Researcher: What surface does this minibinder cover on its target, an AhpC/TSA family protein from Rubrobacter?

Target sequence: MALSPGTLAPFFSTIASGSGRRVSLRSCAGRPLVLVFHGRENAEVVQRVNRALRERYPRAEELTVASVIDLSFVPPLYWGVASMELDRAFRQAAAELPDGVDPKDYVVILPDWTGSTTRKYRARGARHEAVSVVVDADSTVLGTVEGDDPAEPILAALEGRSGGR

Starting binder: MDSSESNSELILEVIERFTELAKEILEEAAKNGGDGSEESKAQVERVIQHLRRFLREVRKRGLELTPEQRKMVKELRKELRDFLNR

The two are predicted to dock like this:
């Protein structure tokens, strides 16, 4: 069952891959936040969401977009390699950014090693079909969007067009 | 004995993948100079950190690297340190 709109988003605090920046619910307050929960097999959804959302909200100050990748099925002995794979993903995404921007503000990859954040956000199926949670500037849930092509419903939620879901 | 053999296979797979990813970083660094050398050093430092995490996990689980696996790790660490000392 998805999070109820109007409730406070669950706490999280994670070291972002590649940048080493600590990203938390609190550090994201003051602007809207979109969390795209996914697994290894459907990571392409993040690129699609970022592209579409940055067309409408081009600057990082307007909107934080973060992927949360469920790594709970990855054996701990493999976590270092998985971290390097995510660092590589960060570099690849950063290379596509325009000159003059700071990549750490535009490419936010949050590894969920235990699955705790994914569970708290009611996104357990994200490995199979992405779950996007839209959070307002006051850390309040605006809505949840399921699917691997979620950009338009996300934008609707950010702009108040979807009505209460 | 069977789970220790399975763990040794996983350890080897991890070391091989570390080596592949590290080589990719070092090759890209060799193509770039200038500003890329600062970023390349930061990337190599992160590889060293991830490798330390892996080795700590091996020790925490009471596992051991084989002589071949120890050699692979030593060679990888030397290559990374040589890059940082350039």
């Amino acid at each position: 069952m998805a999070l109820s709109p109007g409730t406070l988003a669950p706490f999280f605090s994670t070291i972002a891959s590649g940048s080493g920046r600590r990203v938390s619910l609190r550090s994201c307050a003051g602007r809207p936040l979109v969390l795209v929960f996914h697994g290894r097999e459907n990571a392409e959804v993040v690129q699609r969401v970022n592209r579409a959302l940055r067309e409408r909200y081009p600057r990082a100050e307007e909107l934080t977009v973060a992927s949360v990748i469920d790594l709970s099925f990855v054996p701990p002995l493999y976590w270092g390699v998985a971290s390097m794979e995510l660092d590589r993903a960060f570099r690849q995404a950063a290379a596509e950014l325009p000159d003059g921007v700071d990549p750490k503000d535009y490419v936010v990859i949050l590894p969920d090693w235990t699955g705790s954040t994914t569970r708290k956000y009611r996104a357990r199926g994200a490995r199979h079909e992405a779950v996007s949670v839209v959070v307002d500037a006051d850390s309040t849930v605006l809505g949840t969007v399921e699917g691997d092509d979620p950009a338009e419903p996300i934008l609707a939620a950010l702009e108040g067009r979807s009505g209460g879901r | 004995m069977d789970s220790s053999e399975s763990n040794s296979e996983l350890i080897l797979e991890v070391i091989e993948r570390f080596t592949e990813l590290a080589k990719e970083i070092l090759e890209e660094a060799a193509k770039n100079g200038g500003d890329g050398s600062e970023e390349s050093k930061a990337q190599v430092e992160r590889v060293i950190q991830h490798l330390r995490r892996f080795l700590r996990e091996v020790r925490k689980r009471g596992l051991e690297l084989t002589p071949e696996q120890r050699k692979m790790v030593k060679e990888l660490r030397k290559e990374l340190r040589d890059f940082l000392n350039r």

Modeller: It covers a helical stretch, largely hydrophobic around the target's P76, L77, Y78, V81 and M84, then charged at E85, D87, R88 and R91. The binder's first two helices lie against it. All the structures and binding effects here are predicted rather than measured.

Researcher: What does H50N+E79K+R86Q do to the starting binder?

Modeller: It ranks about the same, so the starting design stays. In helix 2, H50 touches the target's G80, S83 and M84 and hydrogen-bonds to D87. The smaller asparagine keeps only G80 and M84, suggesting that the hydrogen bond is dispensable here. Binder positions 79, in helix 3, and 86, at the tail, make no lasting target contact before or after.

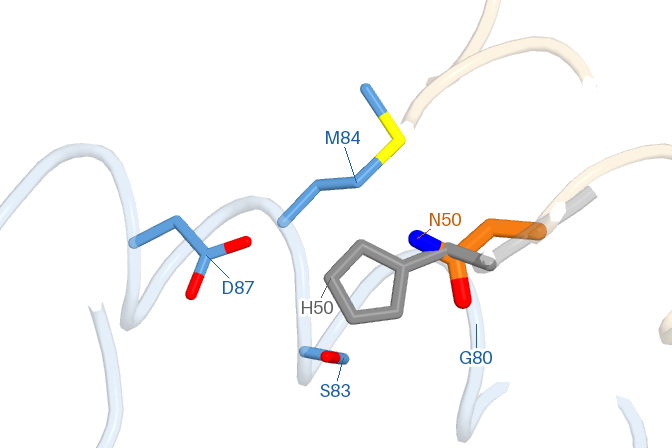
H50N beside target G80, S83, M84 and D87, with the old side chain gray, the new one orange and target residues blue. The close-ups each come from a single predicted structure, whose polar contacts are dashed; only those that persist from model to model count as bonds in the text.

Researcher: How about N7H+F54M+E57D?

Modeller: That mutant ranks lower and is dropped. In helix 2, F54 rests on target L77, and E57 on P76 and L77. Flexible methionine and shorter aspartate only graze those residues, while position 7 in helix 1 loses its faint touch on L77. Poorer coverage of this hydrophobic patch is a plausible cause.

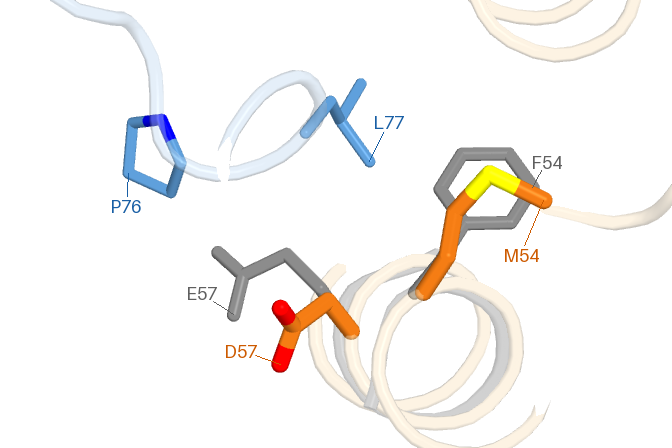
E57D and F54M beside target P76 and L77.

Researcher: What happens with R17K+Q43Y+V47S?

Modeller: Predicted affinity rises, making this the best design so far. In helix 2, Q43 meets only target R91, whereas the broad tyrosine ring lies against D87, R88 and R91. In helix 1, K17 keeps target V81 and adds Y78, giving up arginine's salt bridge to E85 but also its potentially repulsive approach to R88. The small S47 loses most of valine's contact with target M84. Elsewhere, binder I25 shifts from target R91 to M84 and R88, and binder E28 pairs with R88. A better fit around the charged patch may explain the gain, though no substitution can be credited alone.

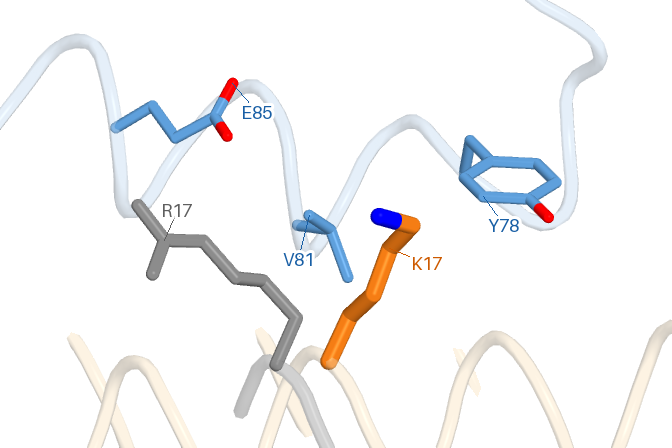
R17K beside target Y78, V81 and E85.

Researcher: And adding E13Q+I25Q+V58P to that design?

Modeller: It ranks far lower and is discarded. Beforehand, E13 hydrogen-bonds to target Y78, I25 sits against M84 and R88, and V58 brushes L77. The mutant cannot be placed reliably, so its contacts are unknown. Proline may disrupt helix 2, and polar glutamine may suit position 25 poorly.

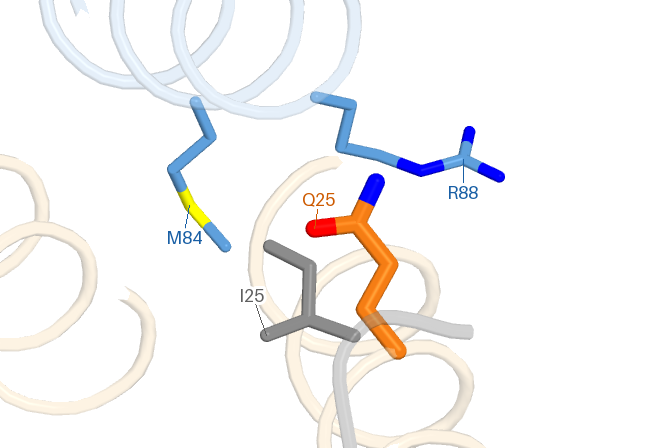
I25Q, overlaid on the earlier design's pose, beside target M84 and R88.

Researcher: What about E27R+R53S?

Modeller: The pair is expected to enhance affinity, and both substitutions join the best design so far. Position 27 in helix 1 has no persistent target contact either way. In helix 2, R53 lies against target W79 and W113 and hydrogen-bonds to S83, all of which serine gives up. Binder S47 does settle against target M84, but the contacts do not readily explain the improvement.

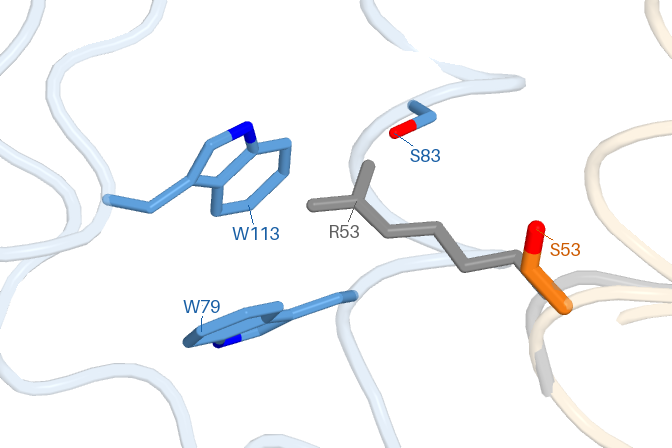
R53S beside target W79, S83 and W113.

Researcher: How does K17W+H50Q compare with that?

Modeller: It is predicted to destabilize the complex greatly, so it is not kept. K17 lies along target Y78 and V81, while tryptophan covers V81, M84 and E85, the very residues that binder L21 now loses. The bulky ring seems to displace the leucine. Q50 retains histidine's packing without the hydrogen bond to target D87, a loss tolerated in the mutant carrying H50N.

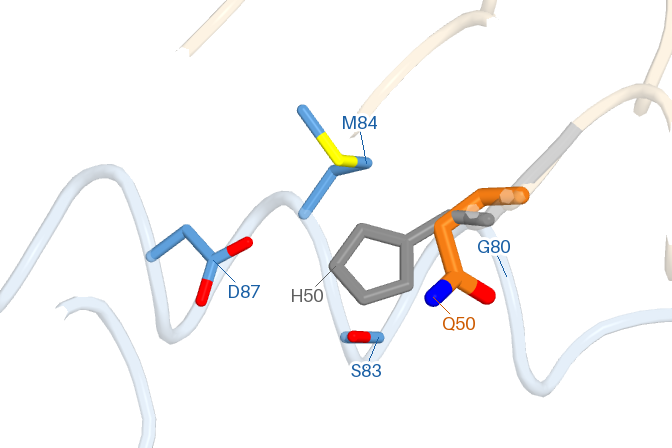
H50Q beside target G80, S83, M84 and D87.

Researcher: What is the effect of E28L+R46K+E57Q?

Modeller: Predicted affinity falls, and the mutant is set aside. In helix 1, E28 forms a salt bridge with target R88 and a backbone hydrogen bond to R91; uncharged leucine merely skims R91. In helix 2, K46 preserves arginine's hydrogen bond to the target's G18 backbone but loses its packing against G18 and D87. Q57 keeps target P76 and releases L77. Binder I25 also leaves target M84 and R88, so several losses may add up.

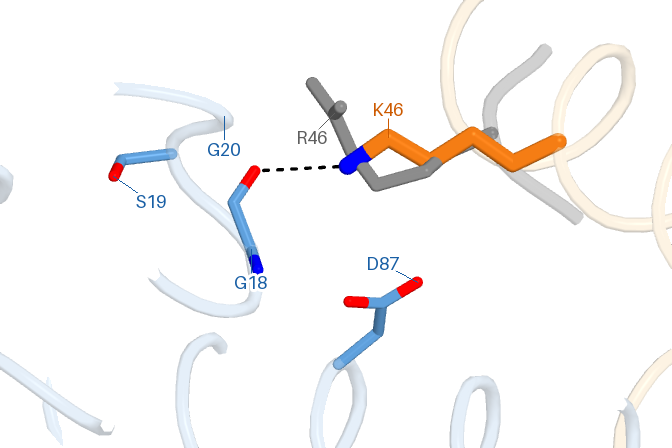
R46K beside target G18, S19, G20 and D87.

Researcher: And F18Y+L21H+A29G?

Modeller: This mutant ranks much lower and is not carried forward. All three substitutions are in helix 1. Y18 meets target G80, V81 and M84 as phenylalanine does, but brings a hydroxyl to that nonpolar surface. H21 retains leucine's contacts with target M84 and E85 while losing V81. Burying polar groups is probably costly, and G29, which loses alanine's light touch on target R91, may also loosen the helix.

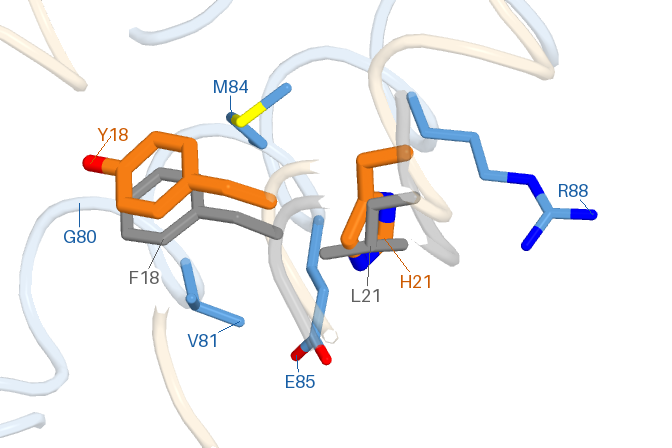
L21H and F18Y beside target G80, V81, M84, E85 and R88.

Researcher: What does K17A+F18Q give?

Modeller: It is expected to reduce affinity sharply, so neither substitution stays. K17 and F18 together cover target Y78, G80, V81 and M84. No dependable bound arrangement emerges for the mutant, but shortening one side chain and making its neighbour polar would plausibly remove much of that hydrophobic cover.

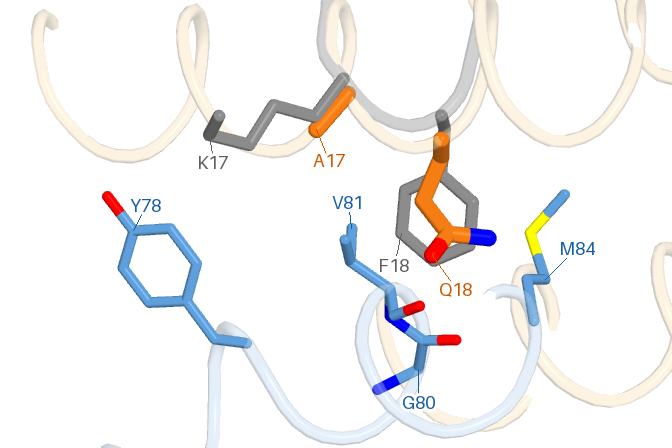
F18Q and K17A, overlaid on the earlier design's pose, beside target Y78, G80, V81 and M84.

Researcher: How does L21F+E28D fare?

Modeller: Predicted affinity falls steeply, leaving the best design so far unchanged. Compared with leucine, F21 keeps target M84 and E85 but trades V81 for R88. The shorter D28 forms its salt bridge with target R91 instead of R88. Binder I25 loses target M84 and R88, and binder K17 loses Y78, suggesting that the larger ring, the shifted charge pair or both disturb how helix 1 sits.

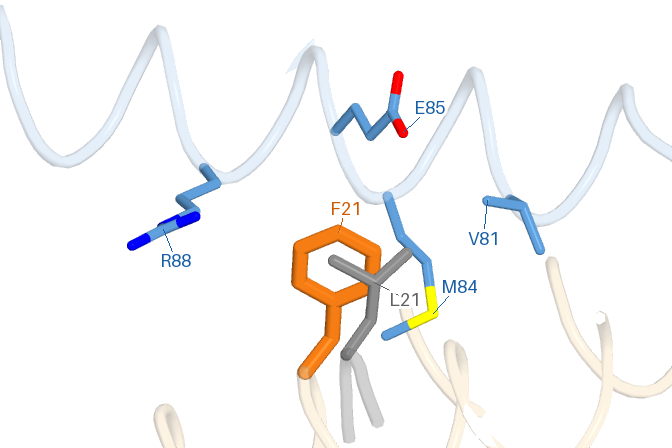
L21F beside target V81, M84, E85 and R88.

Researcher: What about F18M+E24N?

Modeller: Predicted affinity is essentially unchanged, and the pair is not adopted. M18 still reaches target G80 and M84, though no longer V81, so a flexible nonpolar chain can apparently stand in for the ring. Further along helix 1, N24 stays against target R88 without glutamate's salt bridge, which therefore seems inessential.

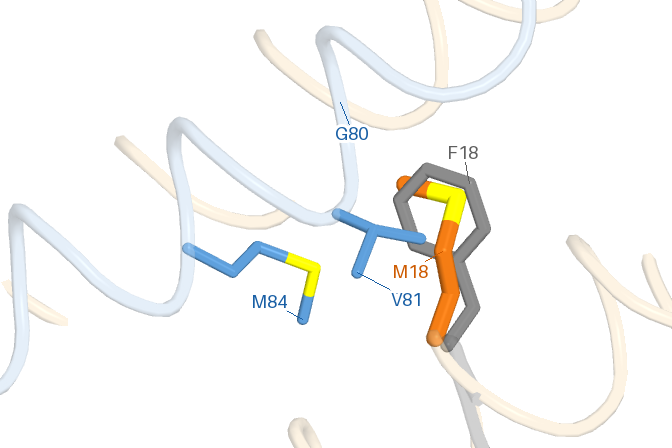
F18M beside target G80, V81 and M84.

Researcher: And V14W+S40Q+H50Y?

Modeller: It ranks far below the best design so far, which stays. In helix 1, W14 adds target V81 to valine's contact with Y78. In helix 2, Q40 loses serine's hydrogen bond to target R91, and Y50 keeps histidine's packing but not its bond to D87. Meanwhile binder K17, F18 and L21 lose target Y78, G80 and V81, respectively. The larger rings may be crowding their neighbours.

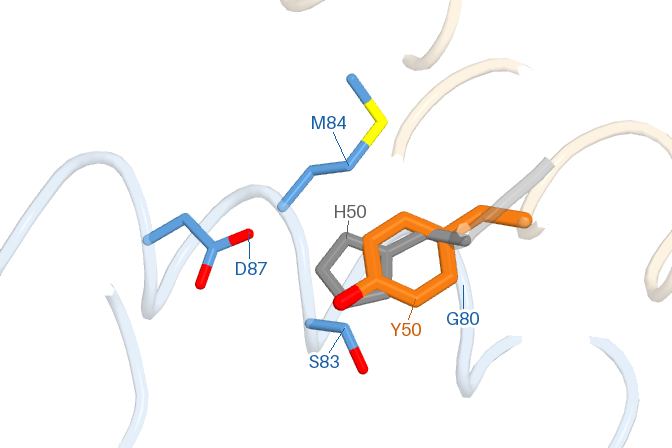
H50Y beside target G80, S83, M84 and D87.

Researcher: What comes of E24M+H50K?

Modeller: It is predicted to destabilize the complex and is dropped. M24 touches target R88 but cannot form glutamate's salt bridge. K50 keeps histidine's packing and hydrogen-bonds to target S83 instead of D87. Other mutants tolerate losing either original interaction, so the cause is uncertain. It could be their combined loss, the new side chains themselves, or binder E28 losing its backbone hydrogen bond to target R91.

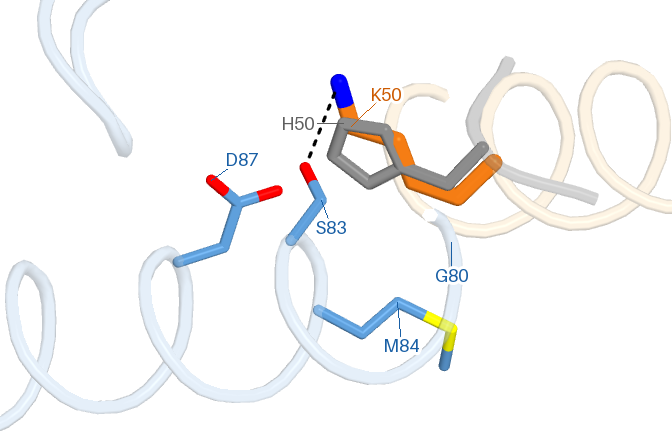
H50K beside target G80, S83, M84 and D87.

Researcher: How about K17F+L21V?

Modeller: A large fall in predicted affinity rules it out. Like tryptophan at this position, F17 leaves target Y78 and covers V81, M84 and E85. Leucine at binder position 21 normally occupies that surface, but the shorter valine only brushes M84 and R88. Binder F18 and I25 also lose target V81 and M84, respectively. An aromatic ring at 17 appears unable to replace a well-seated L21.

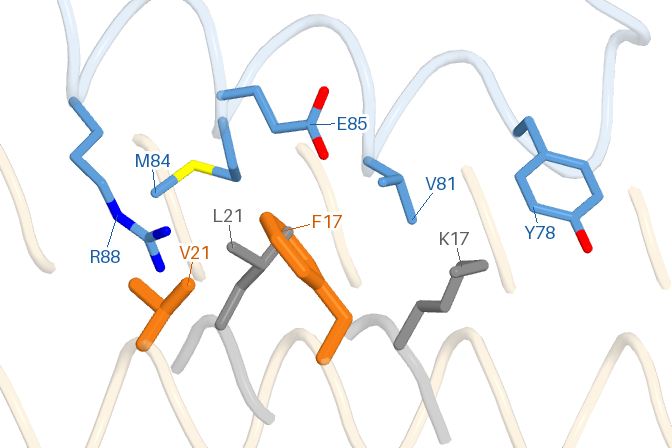
K17F and L21V beside target Y78, V81, M84, E85 and R88.

Researcher: What happens with F18Y+E24K+H50Q?

Modeller: It ranks much lower and is not kept. With no trustworthy placement of the mutant, only the old contacts offer clues. Y18 would bring a hydroxyl to target G80, V81 and M84. K24 would put a positive charge beside target R88 in place of a salt bridge, and Q50 may again lose the bond to D87.

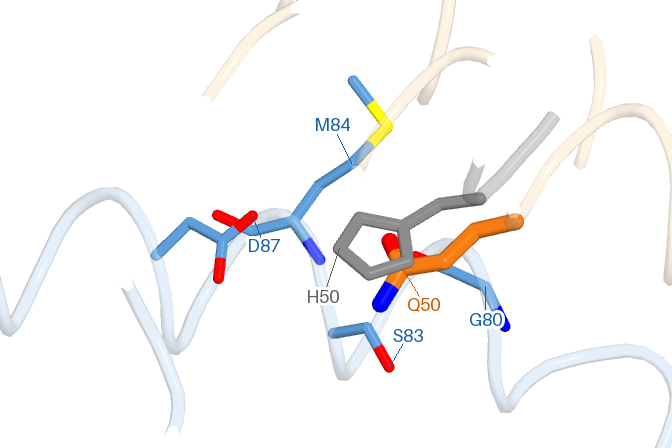
H50Q, overlaid on the earlier design's pose, beside target G80, S83, M84 and D87.

Researcher: Which design is best overall?

Modeller: The one carrying R17K+E27R+Q43Y+V47S+R53S. It ranks far higher than the start, and its interface is predicted with confidence.

Its sequence: MDSSESNSELILEVIEKFTELAKEILREAAKNGGDGSEESKAYVERSIQHLRSFLREVRKRGLELTPEQRKMVKELRKELRDFLNR

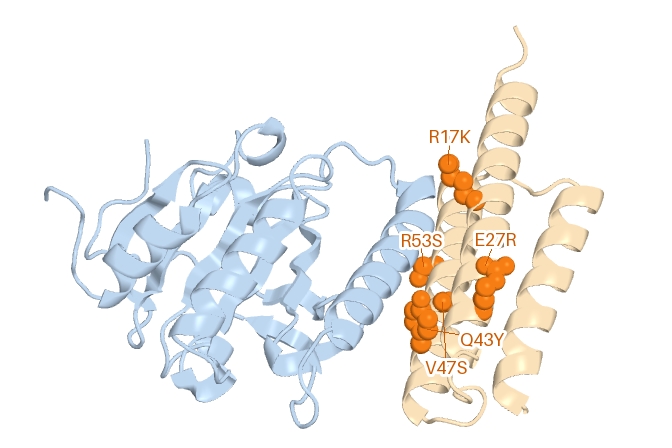
The whole final complex, with the target pale blue, the binder pale orange and side chains that differ from the start as orange spheres.

Researcher: So what does this target want from a binder?

Modeller: The predictions favor a closely fitted nonpolar centre, with binder F18, L21 and I25 around target V81 and M84. Position 18 appears to accept phenylalanine or methionine, while every mutant replacing L21 ranks far lower. Beside them, the favored design has V14 and a slender K17 against target Y78, with F54 and E57 covering L77. Position 50 seems to suit histidine or asparagine.

At the charged end, the predictions favor binder Y43 across target D87, R88 and R91, with E28 reaching R88, S40 bonding to R91 and R46 against G18 and D87. They also favor R27 together with S53, for reasons the contacts leave unclear.

They disfavor mutants with aromatic bulk at binder positions 14, 17 or 21, polar groups at 18, 21 or 25, lysine at 24 or 50, or proline or glycine introduced into the contacting helices. Because the substitutions come in groups, each of these preferences remains an inference.